Mutating a Minibinder for a Bacterial Guanylate Cyclase Domain-Containing Protein

The target is a guanylate cyclase domain-containing protein from Bacteria: MAFTDDLRAEVTKILKEQWTSRDGTKVPDTPDLKLANDAVKLTGTVLYADLADSTGLVTLYKPEFVAAVYKVYLNCACRIIREKGGEITAFDGDRVMAVFLGSGMATNACRAALAINHAVVEILNPKVREQYPNLPQSFRVSQAVGIDMSSLFVARTGIRGANDLVWVGRAANIAAKLCSLREGTYATYITNDVYSAADESVRVSRDGKSMWESYPEAVRNLTVRRSSWHWAL
The starting design is a minibinder of 76 residues: SEVARLFAAMIREVHDIIFDAETAEEAREVLAEFERRYDELVRNHGGELSPEDLQGMRNVYEFFKSIIEDEIRELQ

Predicted complex (target, then binder):
Amino acid sequence: MAFTDDLRAEVTKILKEQWTSRDGTKVPDTPDLKLANDAVKLTGTVLYADLADSTGLVTLYKPEFVAAVYKVYLNCACRIIREKGGEITAFDGDRVMAVFLGSGMATNACRAALAINHAVVEILNPKVREQYPNLPQSFRVSQAVGIDMSSLFVARTGIRGANDLVWVGRAANIAAKLCSLREGTYATYITNDVYSAADESVRVSRDGKSMWESYPEAVRNLTVRRSSWHWAL
Amino acid sequence: SEVARLFAAMIREVHDIIFDAETAEEAREVLAEFERRYDELVRNHGGELSPEDLQGMRNVYEFFKSIIEDEIRELQ
């Protein structure tokens, strides 16, 4: 529960900072401020990370190989997410959900996504090919990360002794949809809200090239941006 | 607790559906389903909870219900 307590402390800190920046007057009358004792509304960035088409993998390859690839991928993704300041909130089959909170949350989520792609391209795929040299030349481990930001609603159930948190919000729904997209070498899909909130350091390469492309048909009524870039860090 | 786990799952499932709603009518149908599932949970499992825990669960239910109601207003 220390992990959950750390998230709760960060939620409290963010709320105090917003109240202070508004000169300490009454907190705004919004739905996020009519909280039950066991629930909080806050702004957060949600990241989902998922391997490509698990059905295709299990159809074509031995189960123990597929399980090993998933285990290594999820281990890498979770380590990177935590290093970039994310909190793992759920495992949903073969994918992981994480939240990023506070100042820099959009930037940090983007950094995590670019680093996960780097690990897949430069570490996981080479190691898989070394370990399994007889794989077809066309084989590669492929994955996608989806990121959105929105109001998040996090609560306990209100039942004493049951302290597990439920995280819900539009960003969780959208990020999940984005991480199932598969086109070419694009491995990261973000909403424009994430892009606009993120620092230039994750928008533009050190050579001045845009790292993101518009993808207007991915999800109805949303501007989505996608990237094939990966970050050496 | 089993009731806590069932309630958390219900919340997550219903809230996934609400964010897929494209009209206020669709969102109202989600609200009705959330209310129905909660009433069923209380009928089937409410006796397993102390009065204090039942009230705590009710307070959390009302919080998440208000989120669905807000989505309905945004879709109008």
């Amino acid at each position: 529960m220390a992990f959950t307590d750390d998230l709760r402390a960060e939620v409290t800190k963010i709320l105090k900072e917003q109240w202070t920046s508004r000169d300490g007057t009454k907190v705004p009358d919004t739905p996020d401020l009519k909280l039950a004792n066991d629930a909080v509304k806050l702004t957060g960035t949600v990241l989902y990370a998922d391997l490509a088409d698990s059905t295709g993998l299990v159809t074509l390859y031995k189960p123990e190989f597929v399980a090993a690839v998933y285990k290594v991928y999820l281990n890498c993704a979770c380590r990177i997410i935590r290093e970039k300041g994310g909190e793992i909130t759920a495992f949903d089959g073969d994918r992981v959900m994480a939240v990023f909170l506070g100042s820099g949350m959009a930037t940090n989520a983007c950094r995590a996504a670019l680093a996960i792609n780097h690990a897949v391209v430069e570490i996981l795929n080479p190691k898989v090919r070394e370990q399994y040299p007889n794989l077809p030349q066309s084989f590669r481990v492929s994955q996608a990360v989806g990121i959105d930001m929105s109001s998040l609603f996090v609560a306990r159930t209100g039942i004493r002794g049951a302290n597990d948190l439920v995280w819900v919000g539009r960003a969780a729904n959208i990020a999940a949809k984005l991480c199932s997209l598969r086109e070419g070498t694009y491995a990261t899909y973000i909403t424009n809200d994430v892009y606009s909130a993120a620092d230039e350091s994750v928008r533009v390469s050190r050579d001045g090239k845009s790292m993101w492309e518009s993808y207007p048909e991915a999800v109805r009524n949303l501007t989505v941006r996608r990237s094939s870039w990966h970050w050496a860090l | 607790s089993e009731v806590a786990r069932l309630f958390a799952a219900m919340i997550r499932e219903v809230h996934d559906i609400i964010f897929d709603a494209e009209t206020a009518e669709e969102a109202r149908e989600v609200l009705a389903e959330f209310e129905r599932r909660y009433d069923e949970l209380v009928r089937n499992h409410g006796g397993e909870l102390s009065p204090e825990d039942l009230q705590g669960m009710r307070n959390v239910y009302e919080f998440f219900k208000s989120i669905i109601e807000d989505e309905i207003r945004e879709l109008q």
Every structure and binding effect below is computed, not measured in a laboratory.

1. Might the A4L/E52A/D70P variant be expected to bind the target more poorly than the starting design, which is the first incumbent? Yes, far poorer binding is expected, and the incumbent stays. The binder's A4, on helix 1, rests against the target's T157 and I159. On helix 3, E52 only grazes the target's R160, and D70 has no lasting contact. The model cannot place the variant reliably, so its new contacts can't be read. Proline tends to disrupt helices, which may contribute, but the three mutations can't be separated.

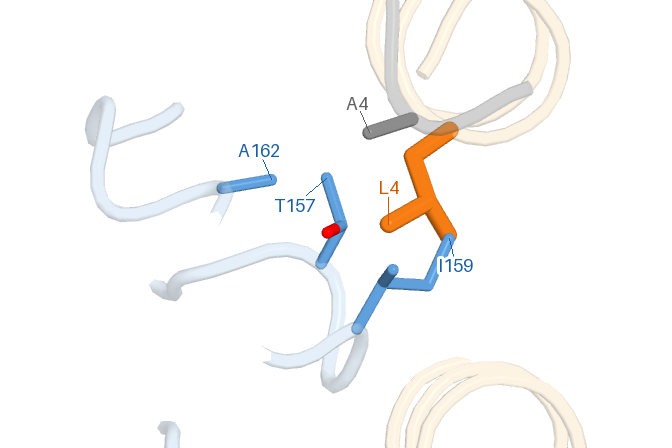
A4L on the binder, laid onto the earlier design's pose, with the old side chain gray, the new one orange and the target's T157, I159 and A162 blue. Here and below, any dashes link polar atoms that lie close in one sampled model; only those that persist from model to model count as bonds in the text.

2. I'm planning to introduce A9E into the starting design. What happens to binding? It stays put, by prediction, and the incumbent is kept without the mutation. The binder's A9 is on helix 1 but has no steady contact with the target, and neither does E9. A charged side chain is probably tolerated here because nothing on the target has to accommodate it.

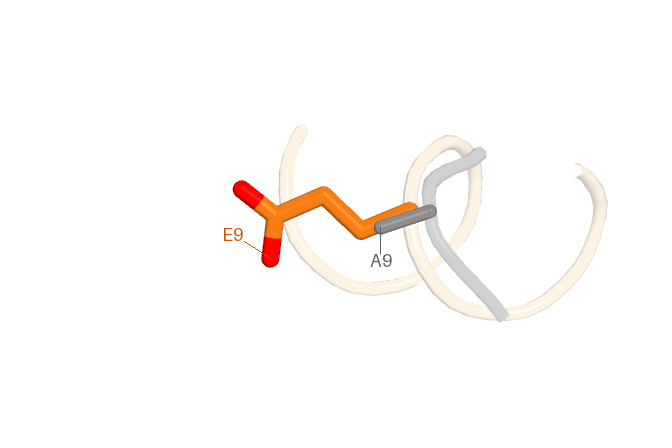
A9E on the binder, with no target residue close enough to be drawn.

3. Would you expect E22R/F64M to loosen this binder's hold on the target? Yes, the predicted hold loosens greatly, so the incumbent remains. E22 lies in the loop after helix 1, close to the target's R220, while F64 on helix 3 packs against the target's A155 and V168. No trustworthy arrangement emerges for the variant. Arginine would bring a second positive charge near R220, a likely source of repulsion, though the share owed to F64M is unknown.

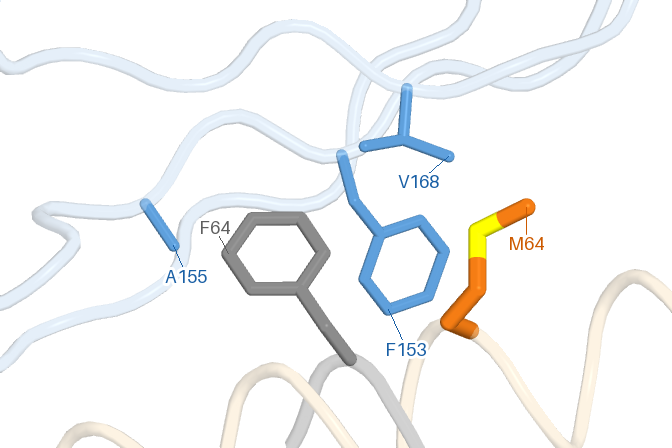
F64M on the binder, near the target's F153, A155 and V168.

4. What's the effect of V60L on binding to the target? Negative, and the predicted loss is large; the incumbent keeps V60. This helix 3 residue packs against the target's D38 and T157. With leucine there, the modelled complex is too uncertain to show what replaces those contacts. Both side chains are hydrophobic, so the extra size of leucine is the likelier problem. As the only mutation, V60L accounts for the whole change.

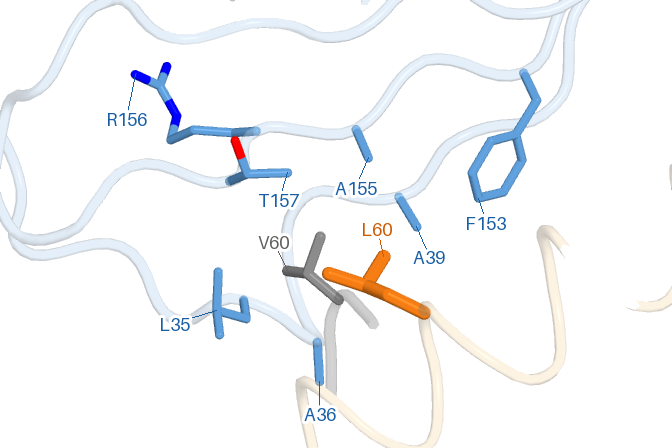
V60L on the binder, near target residues including L35, A39, F153 and T157.

5. Might the R12F/G56Q variant be expected to bind the target more poorly? Yes, much poorer binding is expected, and the incumbent is unchanged. R12, on helix 1, lightly touches the target's V166 and V168; G56, on helix 3, lightly touches the target's T157 and G158. The variant's own contacts can't be determined. Glutamine adds a long side chain where glycine has none, so crowding is plausible, but R12F may matter too.

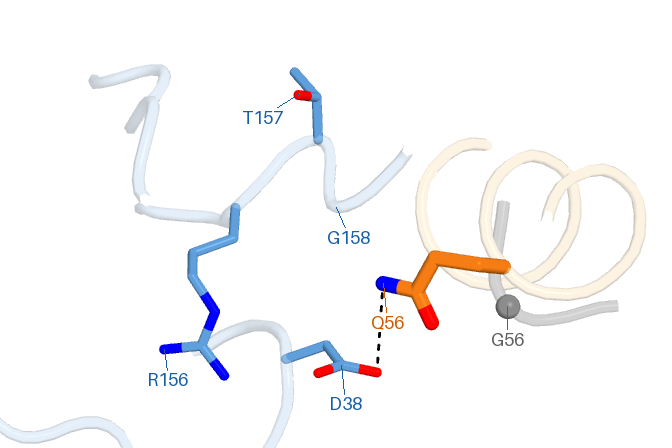
G56Q on the binder, near the target's D38, R156, T157 and G158.

6. I'm planning to introduce F7M/F63D. What happens to binding? Predicted binding decreases sharply, and neither mutation is carried forward. F7, on helix 1, packs on the target's T157. F63, on helix 3, packs on the target's L35, A39 and F153. After the swap, the binder has no dependable placement. Aspartate puts a negative charge among hydrophobic target residues, which probably hurts, although the pair doesn't show how much F7M adds.

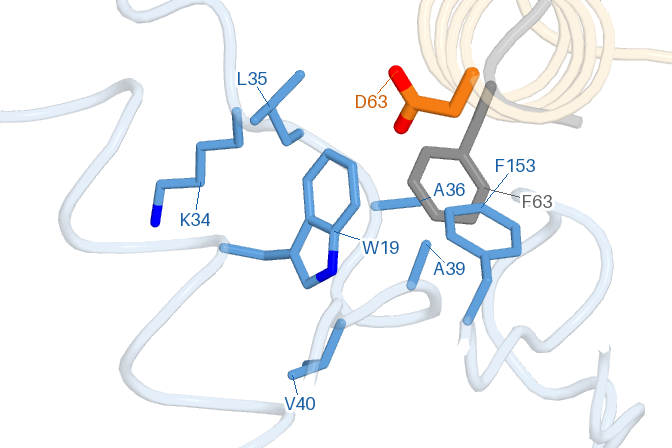
F63D on the binder, near target residues including L35, A36, A39 and F153.

7. Would you expect R12W/M57Y to loosen this binder's hold on the target? Yes, it loosens considerably in the prediction, and the incumbent stands. R12 makes light contact with the target's V166 and V168 from helix 1, and M57 packs on the target's I159 from helix 3. Where the altered side chains would settle is unclear. Both replacements are bulky and aromatic, so one or both may fit poorly.

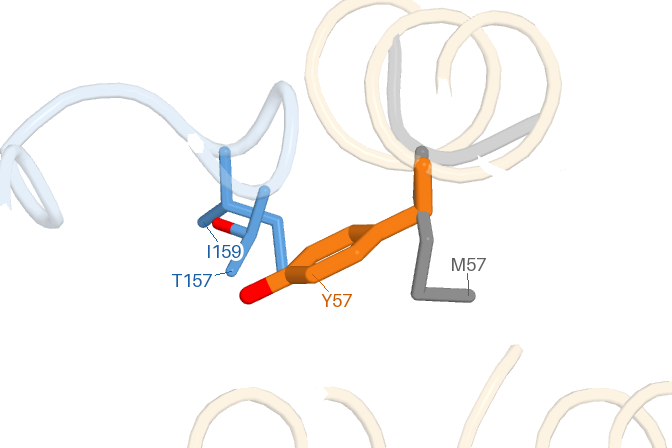
M57Y on the binder, laid onto the earlier design's pose, near the target's T157 and I159.

8. What's the effect of F34Y/L49K on binding to the target? Positive: the variant is predicted to bind better and becomes the incumbent, carrying both mutations. F34, on helix 2, has no steady target contact before or after. L49, in the loop before helix 3, packs on the target's I159, and K49 still does. Lysine's long hydrocarbon portion could preserve that packing while its charge stays in water. The binder's F64 also gains contact with the target's F153, but the credit can't be divided between the mutations.

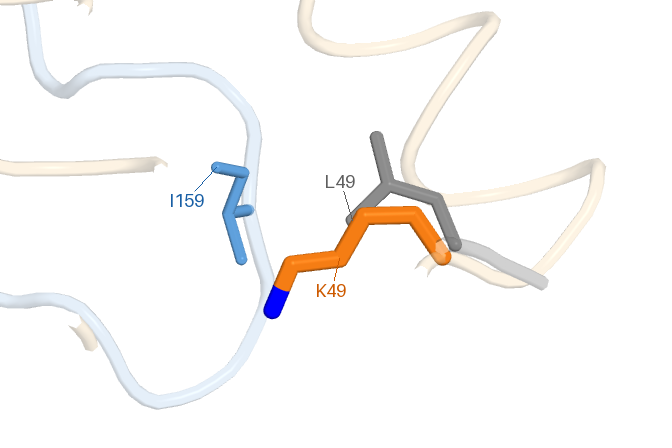
L49K on the binder, near the target's I159.

9. Might the G56T/F63W variant be expected to bind the target more poorly than this new incumbent? Yes, far poorer binding is expected, so the incumbent holds. On helix 3, G56 sits lightly against the target's N37, T157 and G158, and F63 packs on the target's A39 and F153. The variant's interface can't be modelled with any assurance. Both new side chains are larger than the old ones, which suggests crowding, without showing which is responsible.

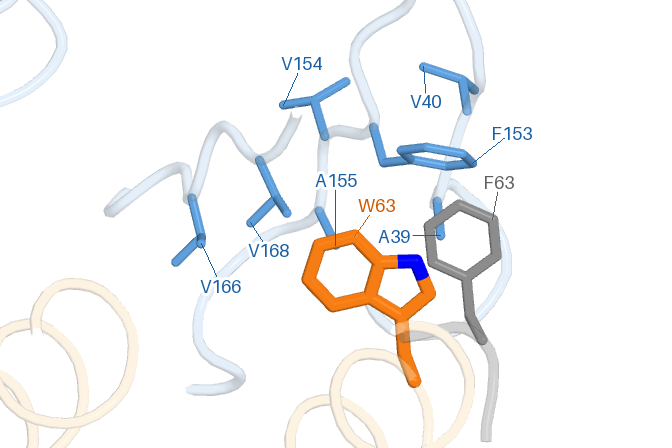
F63W on the binder, near target residues including A39, F153, A155 and V168.

10. I'm planning to introduce D20E/M57Q. What happens to binding? Predicted binding drops a long way, and the incumbent is retained. D20, on helix 1, hydrogen-bonds to the target's N173 and forms salt bridges with its K177 and R220. M57, on helix 3, packs on the target's I159. None of these contacts can be traced reliably in the variant. Glutamate keeps the negative charge, so if D20E does harm, its added length is a likelier cause than charge. M57Q could equally be at fault.

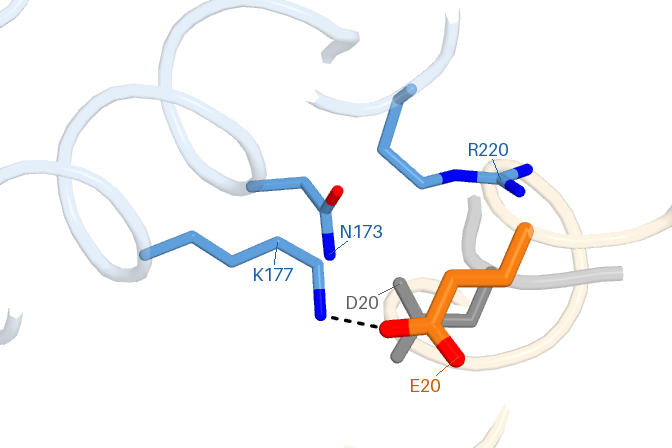
D20E on the binder, near the target's N173, K177 and R220.

11. Would you expect R12D to loosen this binder's hold on the target? Yes, by a large margin in the prediction, and the incumbent keeps R12. From helix 1, R12 skims the target's V166, W167 and V168. With aspartate, the model finds no arrangement it can stand behind. A short, negatively charged side chain is probably a poor partner for this largely hydrophobic strand. Here the mutation is alone, so the loss belongs to it.

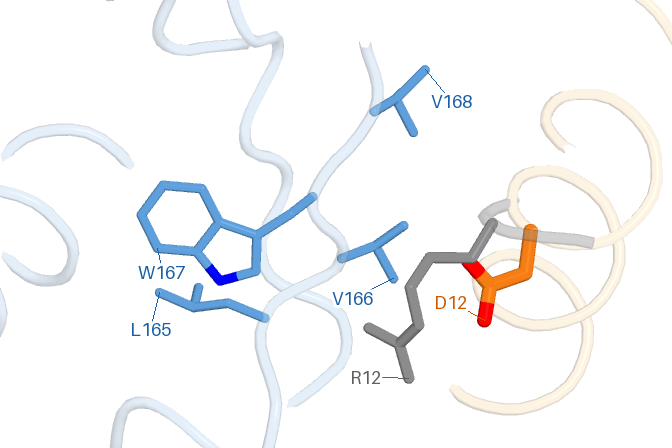
R12D on the binder, near the target's L165, V166, W167 and V168.

12. What's the effect of R12M on binding to the target? Neutral, as predicted, so the incumbent keeps its arginine. M12 packs more firmly on the target's V166 and W167 than R12 does. Elsewhere, the binder's F19 gains contact with the target's V168, while F64 loses F153. Methionine is long and flexible like arginine but uncharged, so a positive charge appears unnecessary here.

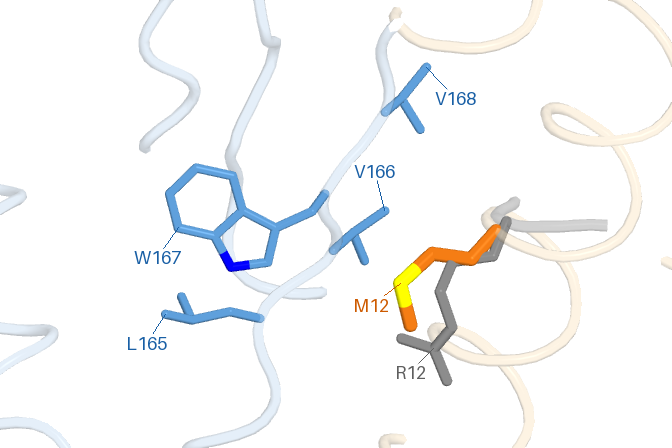
R12M on the binder, near the target's L165, V166, W167 and V168.

13. Might the F7K/F19N/E52R variant be expected to bind the target more poorly? Yes, far more poorly, and the incumbent is untouched. On helix 1, F7 packs on the target's T157, and F19 packs on its G169, R170 and N173. On helix 3, E52 forms a salt bridge with the target's R160. The variant's contacts are too uncertain to describe. E52R would set two positive charges against each other, a probable cost, but the three mutations aren't isolated.

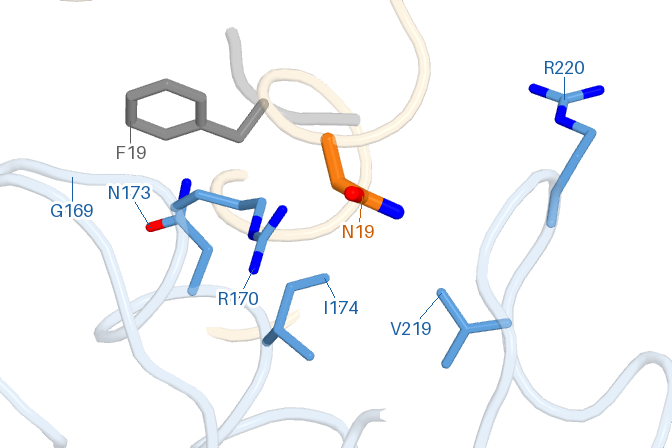
F19N on the binder, near target residues including G169, R170, N173 and R220.

14. I'm planning to introduce F19Y. What happens to binding? Predicted binding increases, and the incumbent now carries F19Y with F34Y/L49K. Y19 keeps F19's packing on the target's G169, R170 and N173, as well as the hydrogen bond from the binder's backbone to R220. The listed contacts therefore don't explain the gain. Tyrosine keeps the aromatic ring and adds a polar hydroxyl, which may suit these mostly polar surroundings. The mutation is alone, so the improvement is its own.

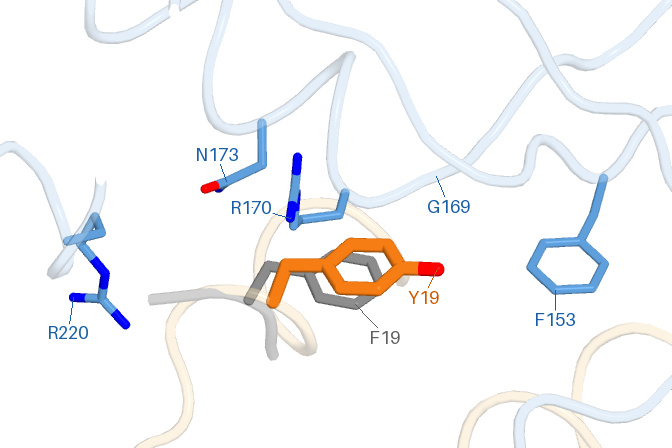
F19Y on the binder, near the target's F153, G169, R170, N173 and R220.

15. Would you expect H15N/E29A/K49L to loosen this binder's hold on the target? Yes, the predicted loss is large, and the incumbent stays as it is. On helix 1, N15 keeps H15's packing on the target's V168 and adds a hydrogen bond to the backbone of G169. E29, on helix 2, touches nothing on the target before or after mutation. L49 still packs on the target's I159, while Y19's backbone loses its hydrogen bond to R220. That one lost bond hardly explains so large a drop, and the cause can't be assigned.

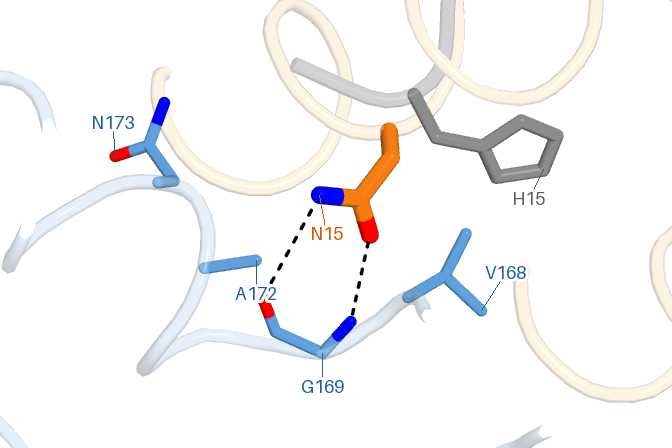
H15N on the binder, near the target's V168, G169, A172 and N173.

16. What's the effect of H15N/I17M/K65R on binding to the target? Positive: better binding is predicted, and all three mutations join the incumbent. N15 packs on the target's V168 and G169 and hydrogen-bonds to the backbone of G169, perhaps because its small polar side chain suits that spot. I17, on helix 1, and K65, on helix 3, lack steady target contacts before and after. The binder also shifts: A8 gains packing on T157 and I11 on V168, while D16 loses a backbone hydrogen bond to N173. The gain belongs to the set.

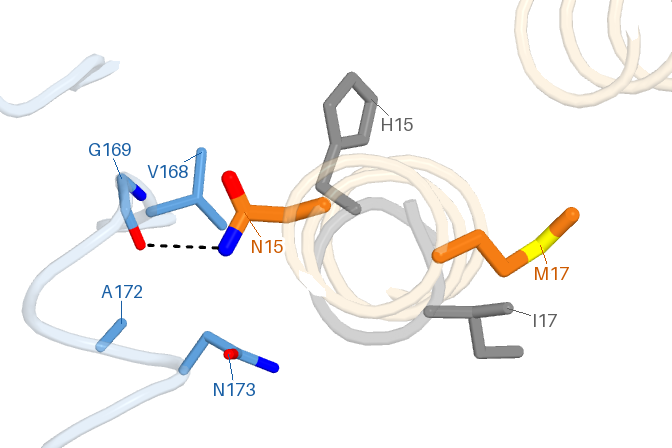
H15N and I17M on the binder, near the target's V168, G169, A172 and N173.

17. Might the R12L variant be expected to bind the target more poorly? Yes, far poorer binding is expected, and the incumbent keeps R12. Both R12 and L12 pack on the target's V166, but on helix 3 the binder's V60 loses F153 and I67 loses K41. Leucine is shorter and branched, so it may not replace a long, flexible side chain here. This is the only mutation, though the contacts explain its large effect only partly.

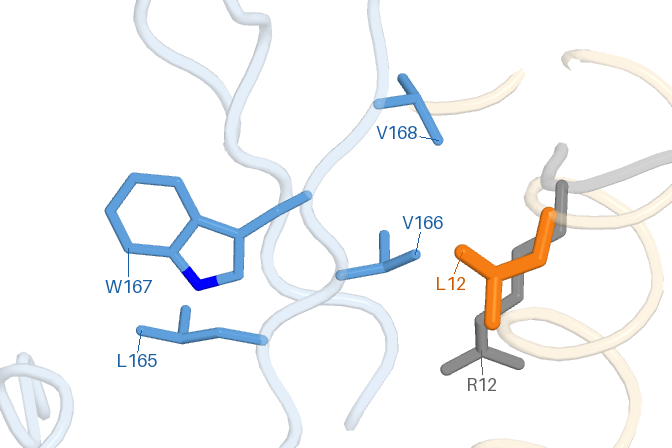
R12L on the binder, near the target's L165, V166, W167 and V168.

The best design overall is the incumbent from trial 16, predicted to bind far better than the starting design. It carries H15N, I17M, F19Y, F34Y, L49K and K65R: SEVARLFAAMIREVNDMIYDAETAEEAREVLAEYERRYDELVRNHGGEKSPEDLQGMRNVYEFFRSIIEDEIRELQ

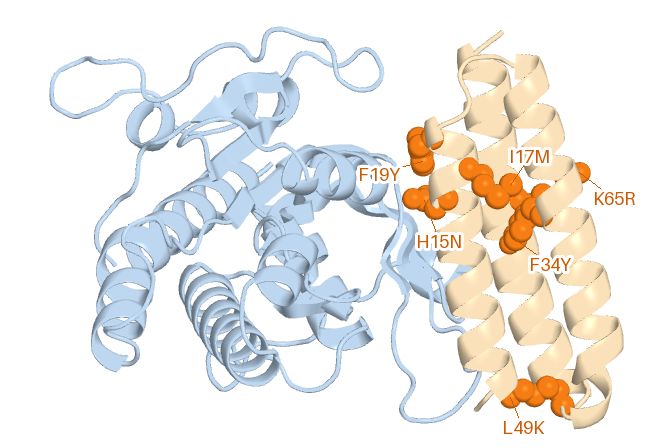
The whole final complex, with the target pale blue, the binder pale orange and the side chains that differ from the start shown as orange spheres.

What does this target want from a binder? The predictions favor two helices working together. On helix 3, V60, F63 and F64 meet a largely hydrophobic surface that includes the target's F153. V60 should stay compact, since leucine alone is costly. Phenylalanine is the best choice seen at 63 and 64, though its replacements were tested only in combinations. G56 is best left small and M57 unchanged, with the same doubt.

On helix 1, position 12 favors a long, flexible side chain: arginine and methionine score alike in prediction, while aspartate and leucine each fail alone. Position 19 favors tyrosine, the clearest single gain. Asparagine at 15 can reach the backbone of the target's G169, but its benefit isn't isolated. Acids at 20 and 22 suit the target's positive K177 and R220, and an acid at 52 can pair with R160; reversing the charge at 22 or 52 appears only in losing combinations. Lysine at 49 belongs to a favorable pair, and a set that restores leucine there does badly. The predictions advise against charge in the hydrophobic patch, extra bulk at tight positions and positive side chains facing the target's arginines.